Side-chain swaps in an antibody Fv modelled against YoeB

The target is the bacterial endoribonuclease YoeB: MNKLWSDRAWDDYLYWQLQDKKVVKKINELVKDIERNGLSNGIGHPEPLKYRKAWSRRIDHANRLVYNIDNGNLWIISCKGHYED

The starting Fv, numbered sequentially along each chain, is: VH: EVQLVESGGDLVKPGGSLKLSCAASGFTFSYYDMSWVRQTPDKRLEWVATIGYFPGSTYYPDTVKGRFTISRDNAKNTLYLQMSSLKSEDTAMYYCTRPGDGRASDSGDFAYWGQGTSVTVSS VL: NIMMTQSPSSLAVSAGEKVTMNCKSSQSLLYSFNGKNYLAWYQQKPGQSPKLLIYWASTRYSGVPDRFTGSGSGTDFTLTISSVQTEDLAVYYCHQSYDSLSSTFGGGTKLEIK

All structures and binding effects described here are computed, and none has been measured.

(1) VH G108W, in CDR-H3, is predicted to be strongly deleterious relative to the starting design, which serves as the first reference. VH Gly108 only grazes target Tyr51, and with tryptophan in its place the complex cannot be modelled reliably. There may be too little room here for a large ring.

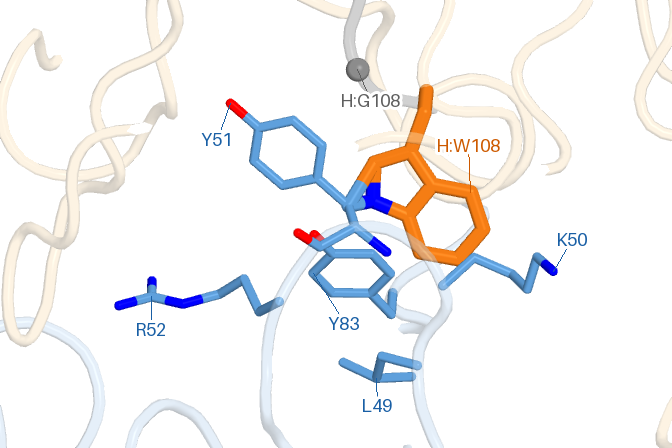
VH G108W near target Lys50, Tyr51, Arg52 and Tyr83, with the old side chain in gray, the new one in orange and target residues in blue. Throughout, dashed lines are the polar contacts of just the one model drawn; only those that persist from model to model count as bonds in the text.

(2) Combining VH F54Q with VL W56L is also predicted to be strongly deleterious. VH Phe54, in CDR-H2, lies against a largely hydrophobic target patch of Leu4, Trp5, Ser6, Trp75, Ile76 and Ile77, whereas VL Trp56, in CDR-L2, has no persistent contact. The variant yields no reliable binding arrangement. Polar glutamine is plausibly a poor match for that patch, but the two swaps cannot be separated.

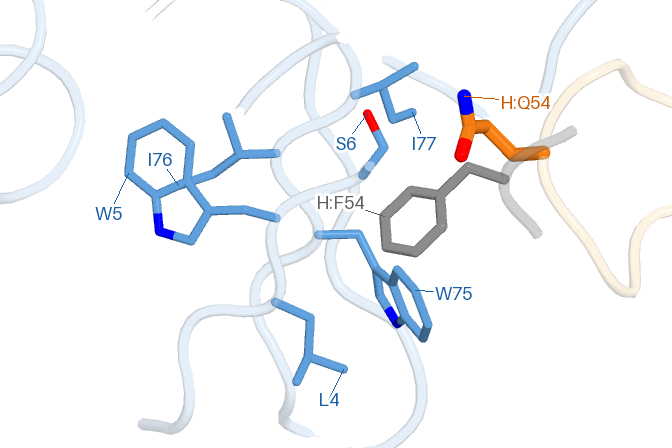
VH F54Q beside target Leu4, Trp5, Trp75 and Ile77.

(3) VH S105G, in CDR-H3, is predicted to be beneficial. The serine makes no lasting contact, and the glycine only brushes target Tyr51. Elsewhere, VH Ser30 settles against target Asp7 and VH Asp106 against target His82. The gain therefore seems indirect, perhaps arising from an easier fit of the loop. This variant becomes the reference.

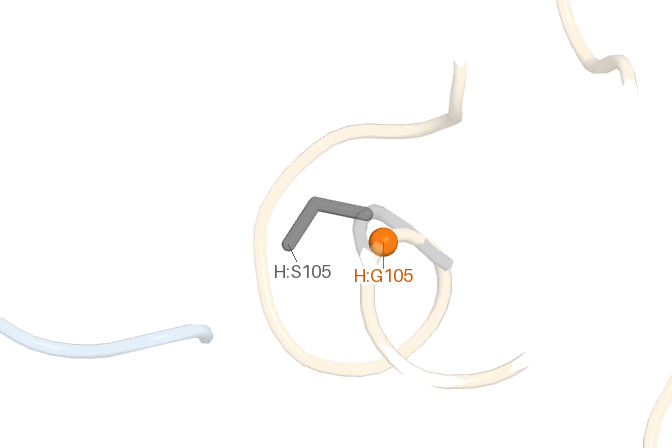
VH S105G, with no target residue close enough to be drawn.

(4) The pair VH A104T (CDR-H3) and VL S103M (CDR-L3) has a beneficial predicted effect. Neither original residue engages the target steadily. VH Thr104 now hydrogen-bonds through its backbone to target Arg52 and rests against Arg64 and Val66, while VL Met103 meets target Tyr51. VH Asp106 trades its salt bridge with target Arg64 and its contact with His82 for contact with Leu49 and a hydrogen bond to the Lys50 backbone. Both larger side chains appear to reach unused surface, though neither can be credited alone. Both are carried into the new reference.

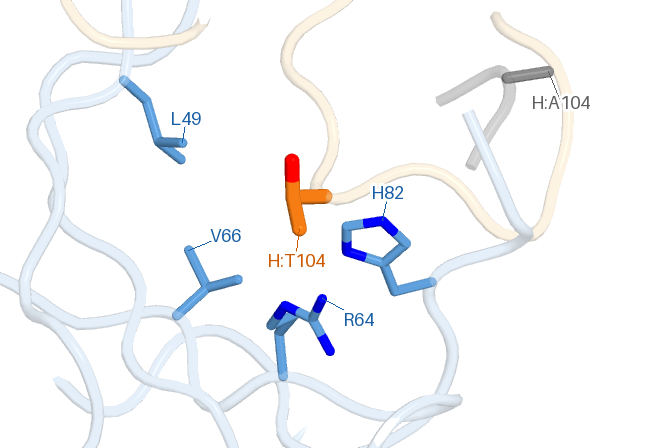
VH A104T near target Leu49, Arg64, Val66 and His82, with the old binder laid onto the new pose.

(5) For VH D106Y with VL F33I, the prediction is strongly deleterious. In the reference, VH Asp106 lies along target Leu49 to Tyr51 and hydrogen-bonds to the backbone of Lys50, Tyr51 and Arg52. Tyrosine touches target Tyr51 and Tyr83 but makes none of these bonds, and VH Thr104 loses its bond to target Arg52. VL Ile33, in CDR-L1, preserves the phenylalanine's contact with target Pro48, so the aspartate is the likelier source of the loss.

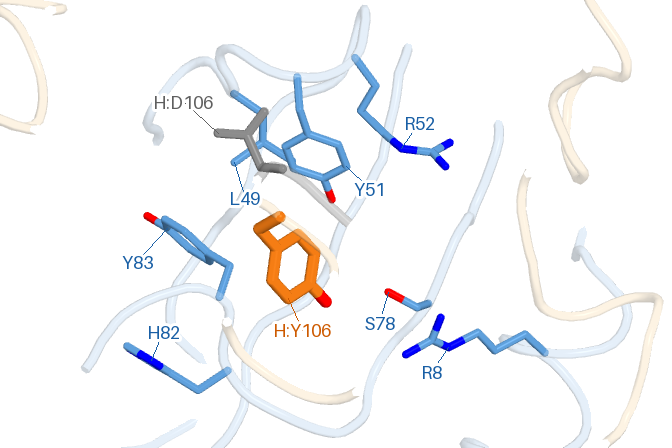
VH D106Y among target Leu49, Tyr51, Arg52 and Tyr83.

(6) VL Y38W together with VL M103L is predicted to be strongly deleterious. VL Tyr38, in CDR-L1, contacts target Lys50 and Tyr51, but tryptophan retains only Lys50. The shorter, branched VL Leu103 also loses the methionine's contact with target Tyr51. A new salt bridge from VH Arg103 to target Glu84 apparently does not make up for the looser hold on that tyrosine and the contacts lost by VH Thr104.

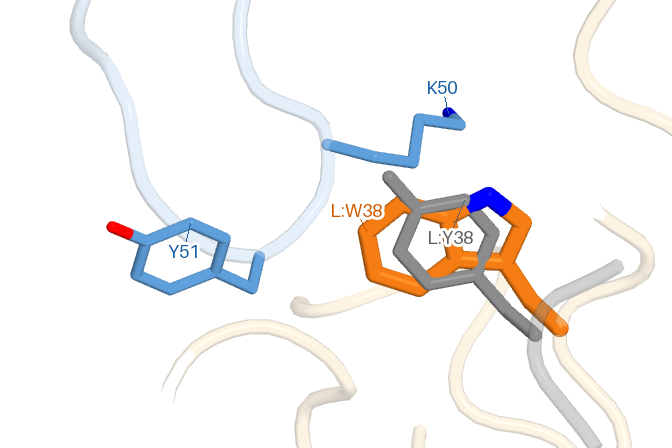
VL Y38W beside target Lys50 and Tyr51.

(7) VH Y53H, in CDR-H2, is predicted to be deleterious. The tyrosine nestles against target Ser6, Arg8 and Ile77 and hydrogen-bonds to the Ile77 backbone. Histidine only skims target Ser6 and Ile77, and VH Tyr31 loses its backbone bond to target Arg8. The smaller ring probably cannot both fill the site and reach the backbone.

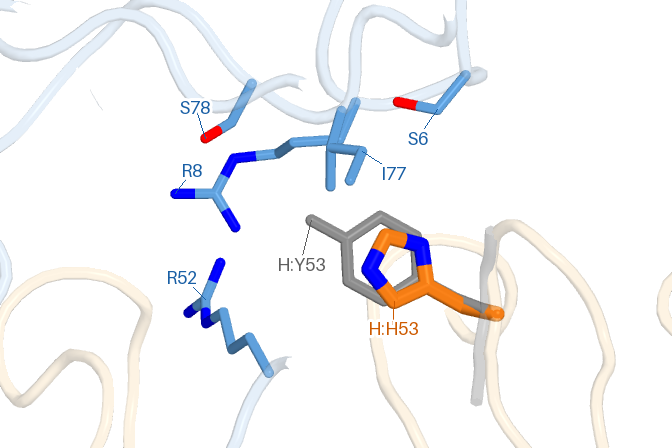
VH Y53H near target Ser6, Arg8 and Ile77.

(8) A strongly deleterious effect is predicted for VH Y32M with VH D106N. At VH position 32, in CDR-H1, either residue makes only marginal contact with target Arg8. VH Asn106 touches target Tyr83 but gives up the aspartate's backbone partners, and VH Thr104 disengages. Because asparagine is nearly the same shape as aspartate, this suggests a need for the carboxylate, which is well suited to accepting bonds from backbone NH groups. A contribution from VH Y32M cannot be excluded.

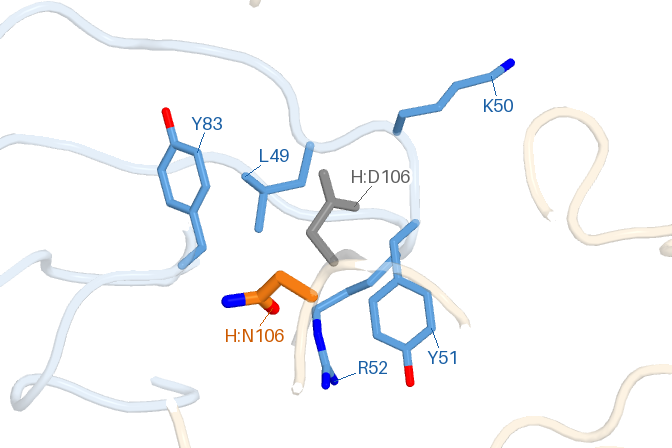
VH D106N with target Leu49, Lys50, Tyr51, Arg52 and Tyr83.

(9) VH F54Y alone is predicted to be strongly deleterious. Tyrosine keeps most of the phenylalanine's contacts but loses target Ile76, while VH Ser30 and VH Tyr31 come away from target Asp7. The added hydroxyl may fit poorly in the hydrophobic patch and displace the neighbouring CDR-H1. A preference for a nonpolar ring would also fit the glutamine result in variant 2.

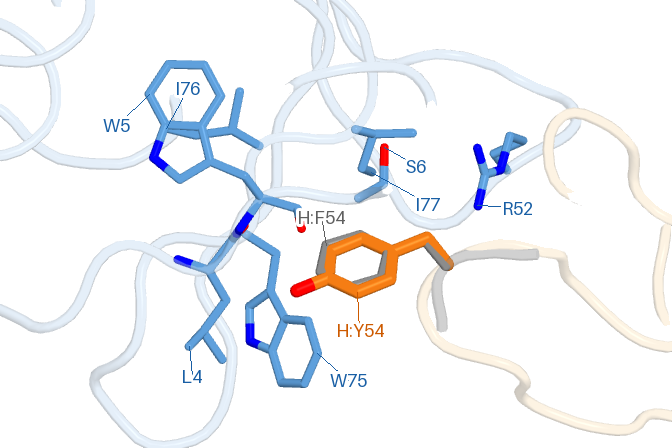
VH F54Y against target Leu4, Trp5, Trp75, Ile76 and Ile77.

(10) Pairing VL K36M with VL Y98L gives a strongly deleterious prediction. VL Lys36, in CDR-L1, forms a salt bridge with target Asp85, which uncharged methionine cannot replace. VL Leu98, in CDR-L3, keeps both the tyrosine's contact with target Lys50 and its backbone hydrogen bond to that residue. The missing charge pair is the clearest local explanation, although VH Thr104 also loses target Arg52 and Arg64.

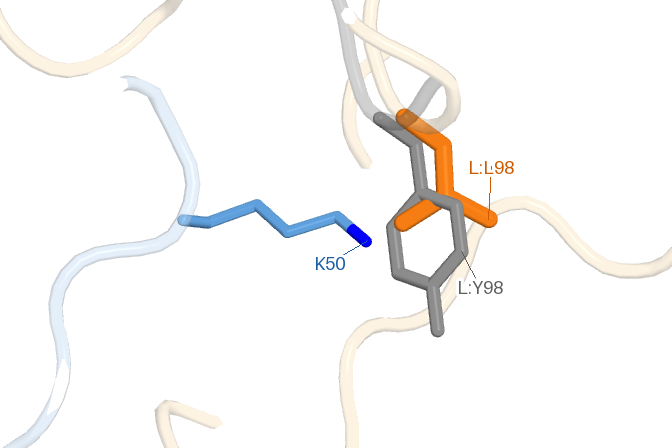
VL Y98L beside target Lys50.

(11) VH G105Y with VL Y98F is predicted to be deleterious. In the current reference, the VH Gly105 backbone hydrogen-bonds to target Arg52. Tyrosine exchanges that bond for contacts with target Leu49, Val66 and Tyr83, and VH Thr104 leaves target Arg64 and Val66. VL Phe98 retains the interactions with target Lys50, so the likelier problem is a bulky ring crowding its neighbour in CDR-H3.

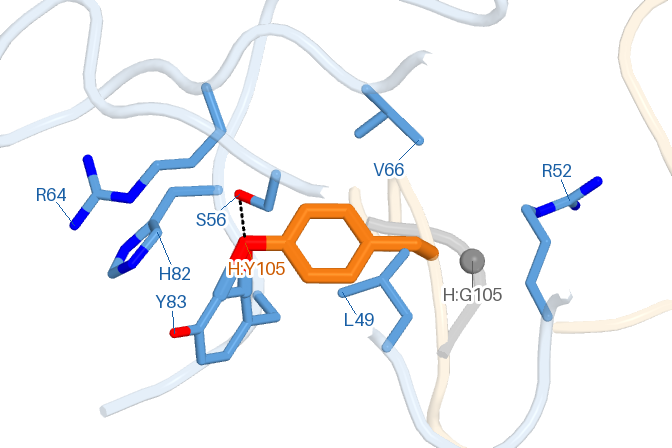
VH G105Y among target Leu49, Arg52, Arg64, Val66 and Tyr83.

(12) The double swap VH G105L and VH G108W is predicted to be strongly deleterious. VH Leu105 touches target His82 and loses the glycine's bond to Arg52, while VH Trp108 makes fuller contact with target Tyr51. VH Thr104 again separates from target Arg64 and Val66. Since the tryptophan fares badly alone in variant 1, the leucine's share is uncertain.

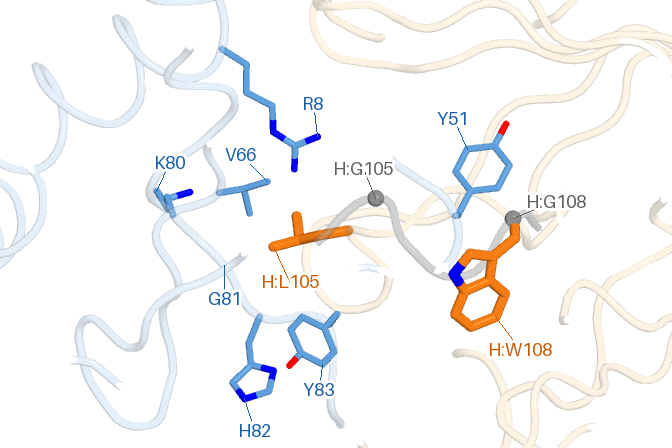
VH G105L and VH G108W near target Tyr51, Val66, His82 and Tyr83.

(13) Two CDR-L1 swaps, VL Y31L and VL K36N, are together predicted to be strongly deleterious. VL Tyr31 spans target Pro48 to Lys50 and hydrogen-bonds to the Pro48 backbone, whereas leucine has no hydroxyl and reaches only Lys50. VL Asn36 loses the lysine's salt bridge with target Asp85. Either loss could account for the result.

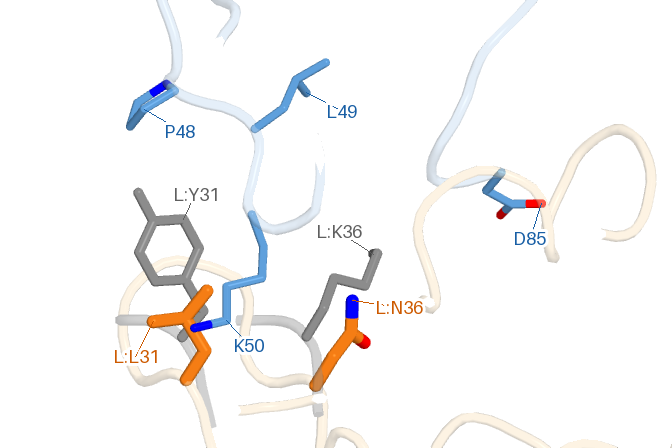
VL Y31L and VL K36N with target Pro48, Leu49, Lys50 and Asp85.

(14) VH D106V plus VL M103R has a deleterious predicted effect. Valine contacts target Tyr51 and Tyr83, but its side chain cannot form the aspartate's hydrogen bonds. VL Arg103 only grazes target Tyr51, where methionine sits closely. As with the other replacements of VH Asp106, VH Thr104 loses its bond to target Arg52, which suggests that the aspartate helps position the loop.

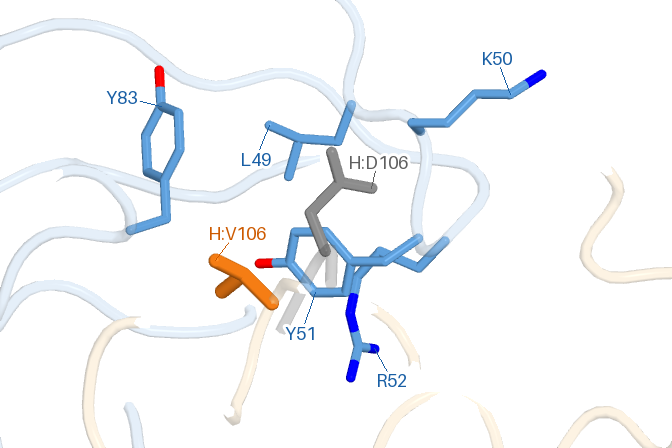
VH D106V near target Leu49, Lys50, Tyr51, Arg52 and Tyr83.

(15) VH G108M is predicted to be deleterious. Methionine makes closer contact with target Tyr51 than glycine does, and VH Asp33 gains a hydrogen bond to the same residue. However, VH Asp106 loses its contact with target Tyr51, and both it and VH Thr104 lose bonds to target Arg52. Added bulk here seems to disturb more valuable interactions, consistent with the tryptophan variants.

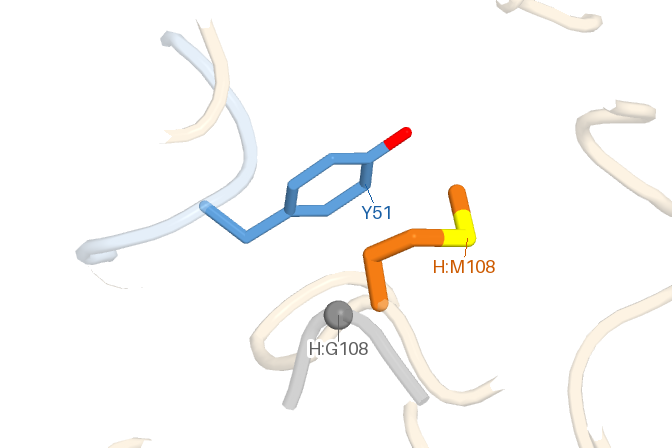
VH G108M beside target Tyr51.

(16) VH G105D is predicted to be neutral. The glycine's backbone bond to target Arg52 gives way to a salt bridge with target Arg8, and the rest of the interface is essentially unchanged. The gain and loss may simply cancel, so glycine does not appear to be strictly required. The reference keeps VH Gly105.

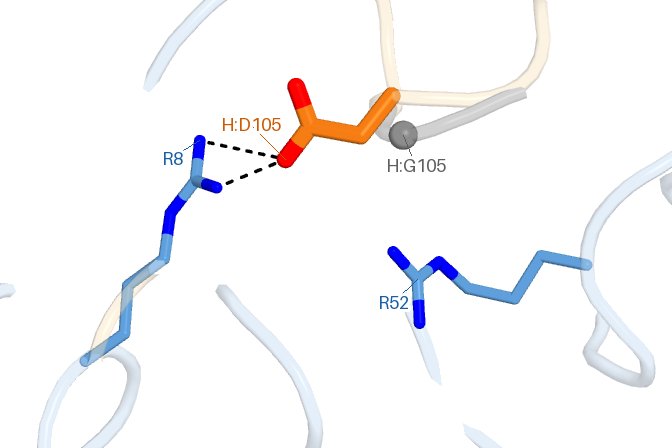
VH G105D with target Arg8 and Arg52.

(17) For VH G105P with VL Y38W, the predicted effect is deleterious. Proline touches target Val66 but loses the glycine's bond to Arg52, and VH Thr104 loses its contacts, possibly because the rigid ring reshapes the loop. VL Trp38 again keeps target Lys50 and loses Tyr51. The individual contributions remain unresolved.

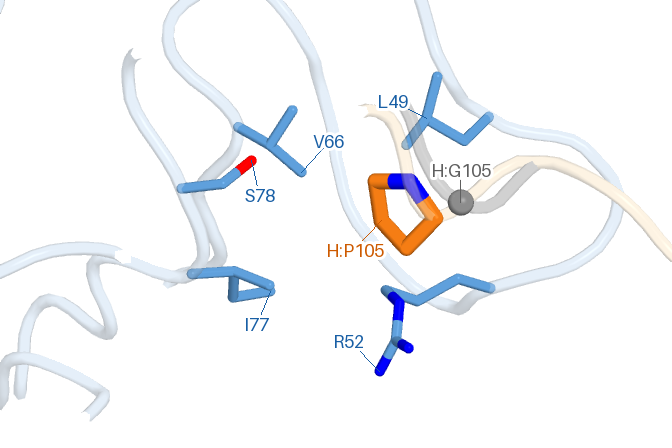
VH G105P near target Leu49, Arg52 and Val66.

The best design overall is variant 4, which carries VH A104T, VH S105G and VL S103M. Its interface is modelled with confidence, and it is predicted to bind far better than the starting Fv.

Its sequence is: VH: EVQLVESGGDLVKPGGSLKLSCAASGFTFSYYDMSWVRQTPDKRLEWVATIGYFPGSTYYPDTVKGRFTISRDNAKNTLYLQMSSLKSEDTAMYYCTRPGDGRTGDSGDFAYWGQGTSVTVSS VL: NIMMTQSPSSLAVSAGEKVTMNCKSSQSLLYSFNGKNYLAWYQQKPGQSPKLLIYWASTRYSGVPDRFTGSGSGTDFTLTISSVQTEDLAVYYCHQSYDSLSMTFGGGTKLEIK

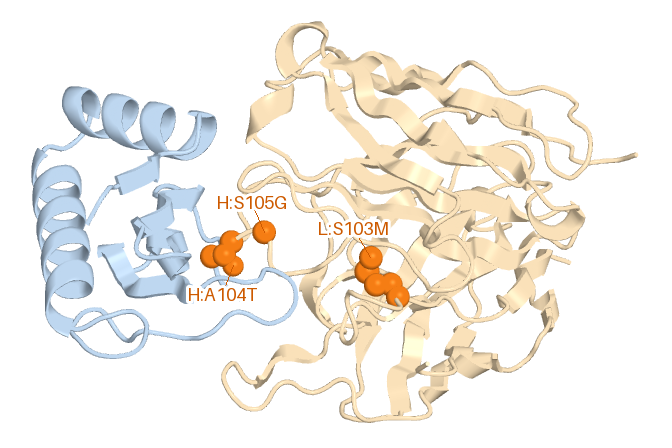
The whole final complex, with the target in pale blue, the binder in pale orange and side chains that differ from the start as orange spheres.

Against YoeB's hydrophobic patch around Leu4, Trp75 and Ile77, the predictions favor a nonpolar ring at VH Phe54, where even an added hydroxyl is costly, and tyrosine at VH position 53 to reach the target Ile77 backbone. Nearby, VH Ser30 and VH Tyr31 hydrogen-bond to the target helix at Asp7, Arg8 and Asp11, and VH Asp33 pairs with target Arg52, though these positions are not varied.

At the target loop from Pro48 to Arg52, the predictions favor a compact CDR-H3: threonine at VH 104, glycine or aspartate at VH 105, a carboxylate at VH 106 to bond with the target backbone, and glycine at VH 108. The light chain appears best served by tyrosines at VL 31 and VL 38, methionine at VL 103 against target Tyr51, and a positive charge at VL 36 facing target Asp85. Apart from those at VH 105 and VH 108, these preferences rest on paired swaps and are less certain. The changes to avoid are added bulk at VH 108, probably also bulk or rigidity at VH 105, and swaps that gain a local contact at the cost of the hydrogen bonds between CDR-H3 and target Lys50 to Arg52.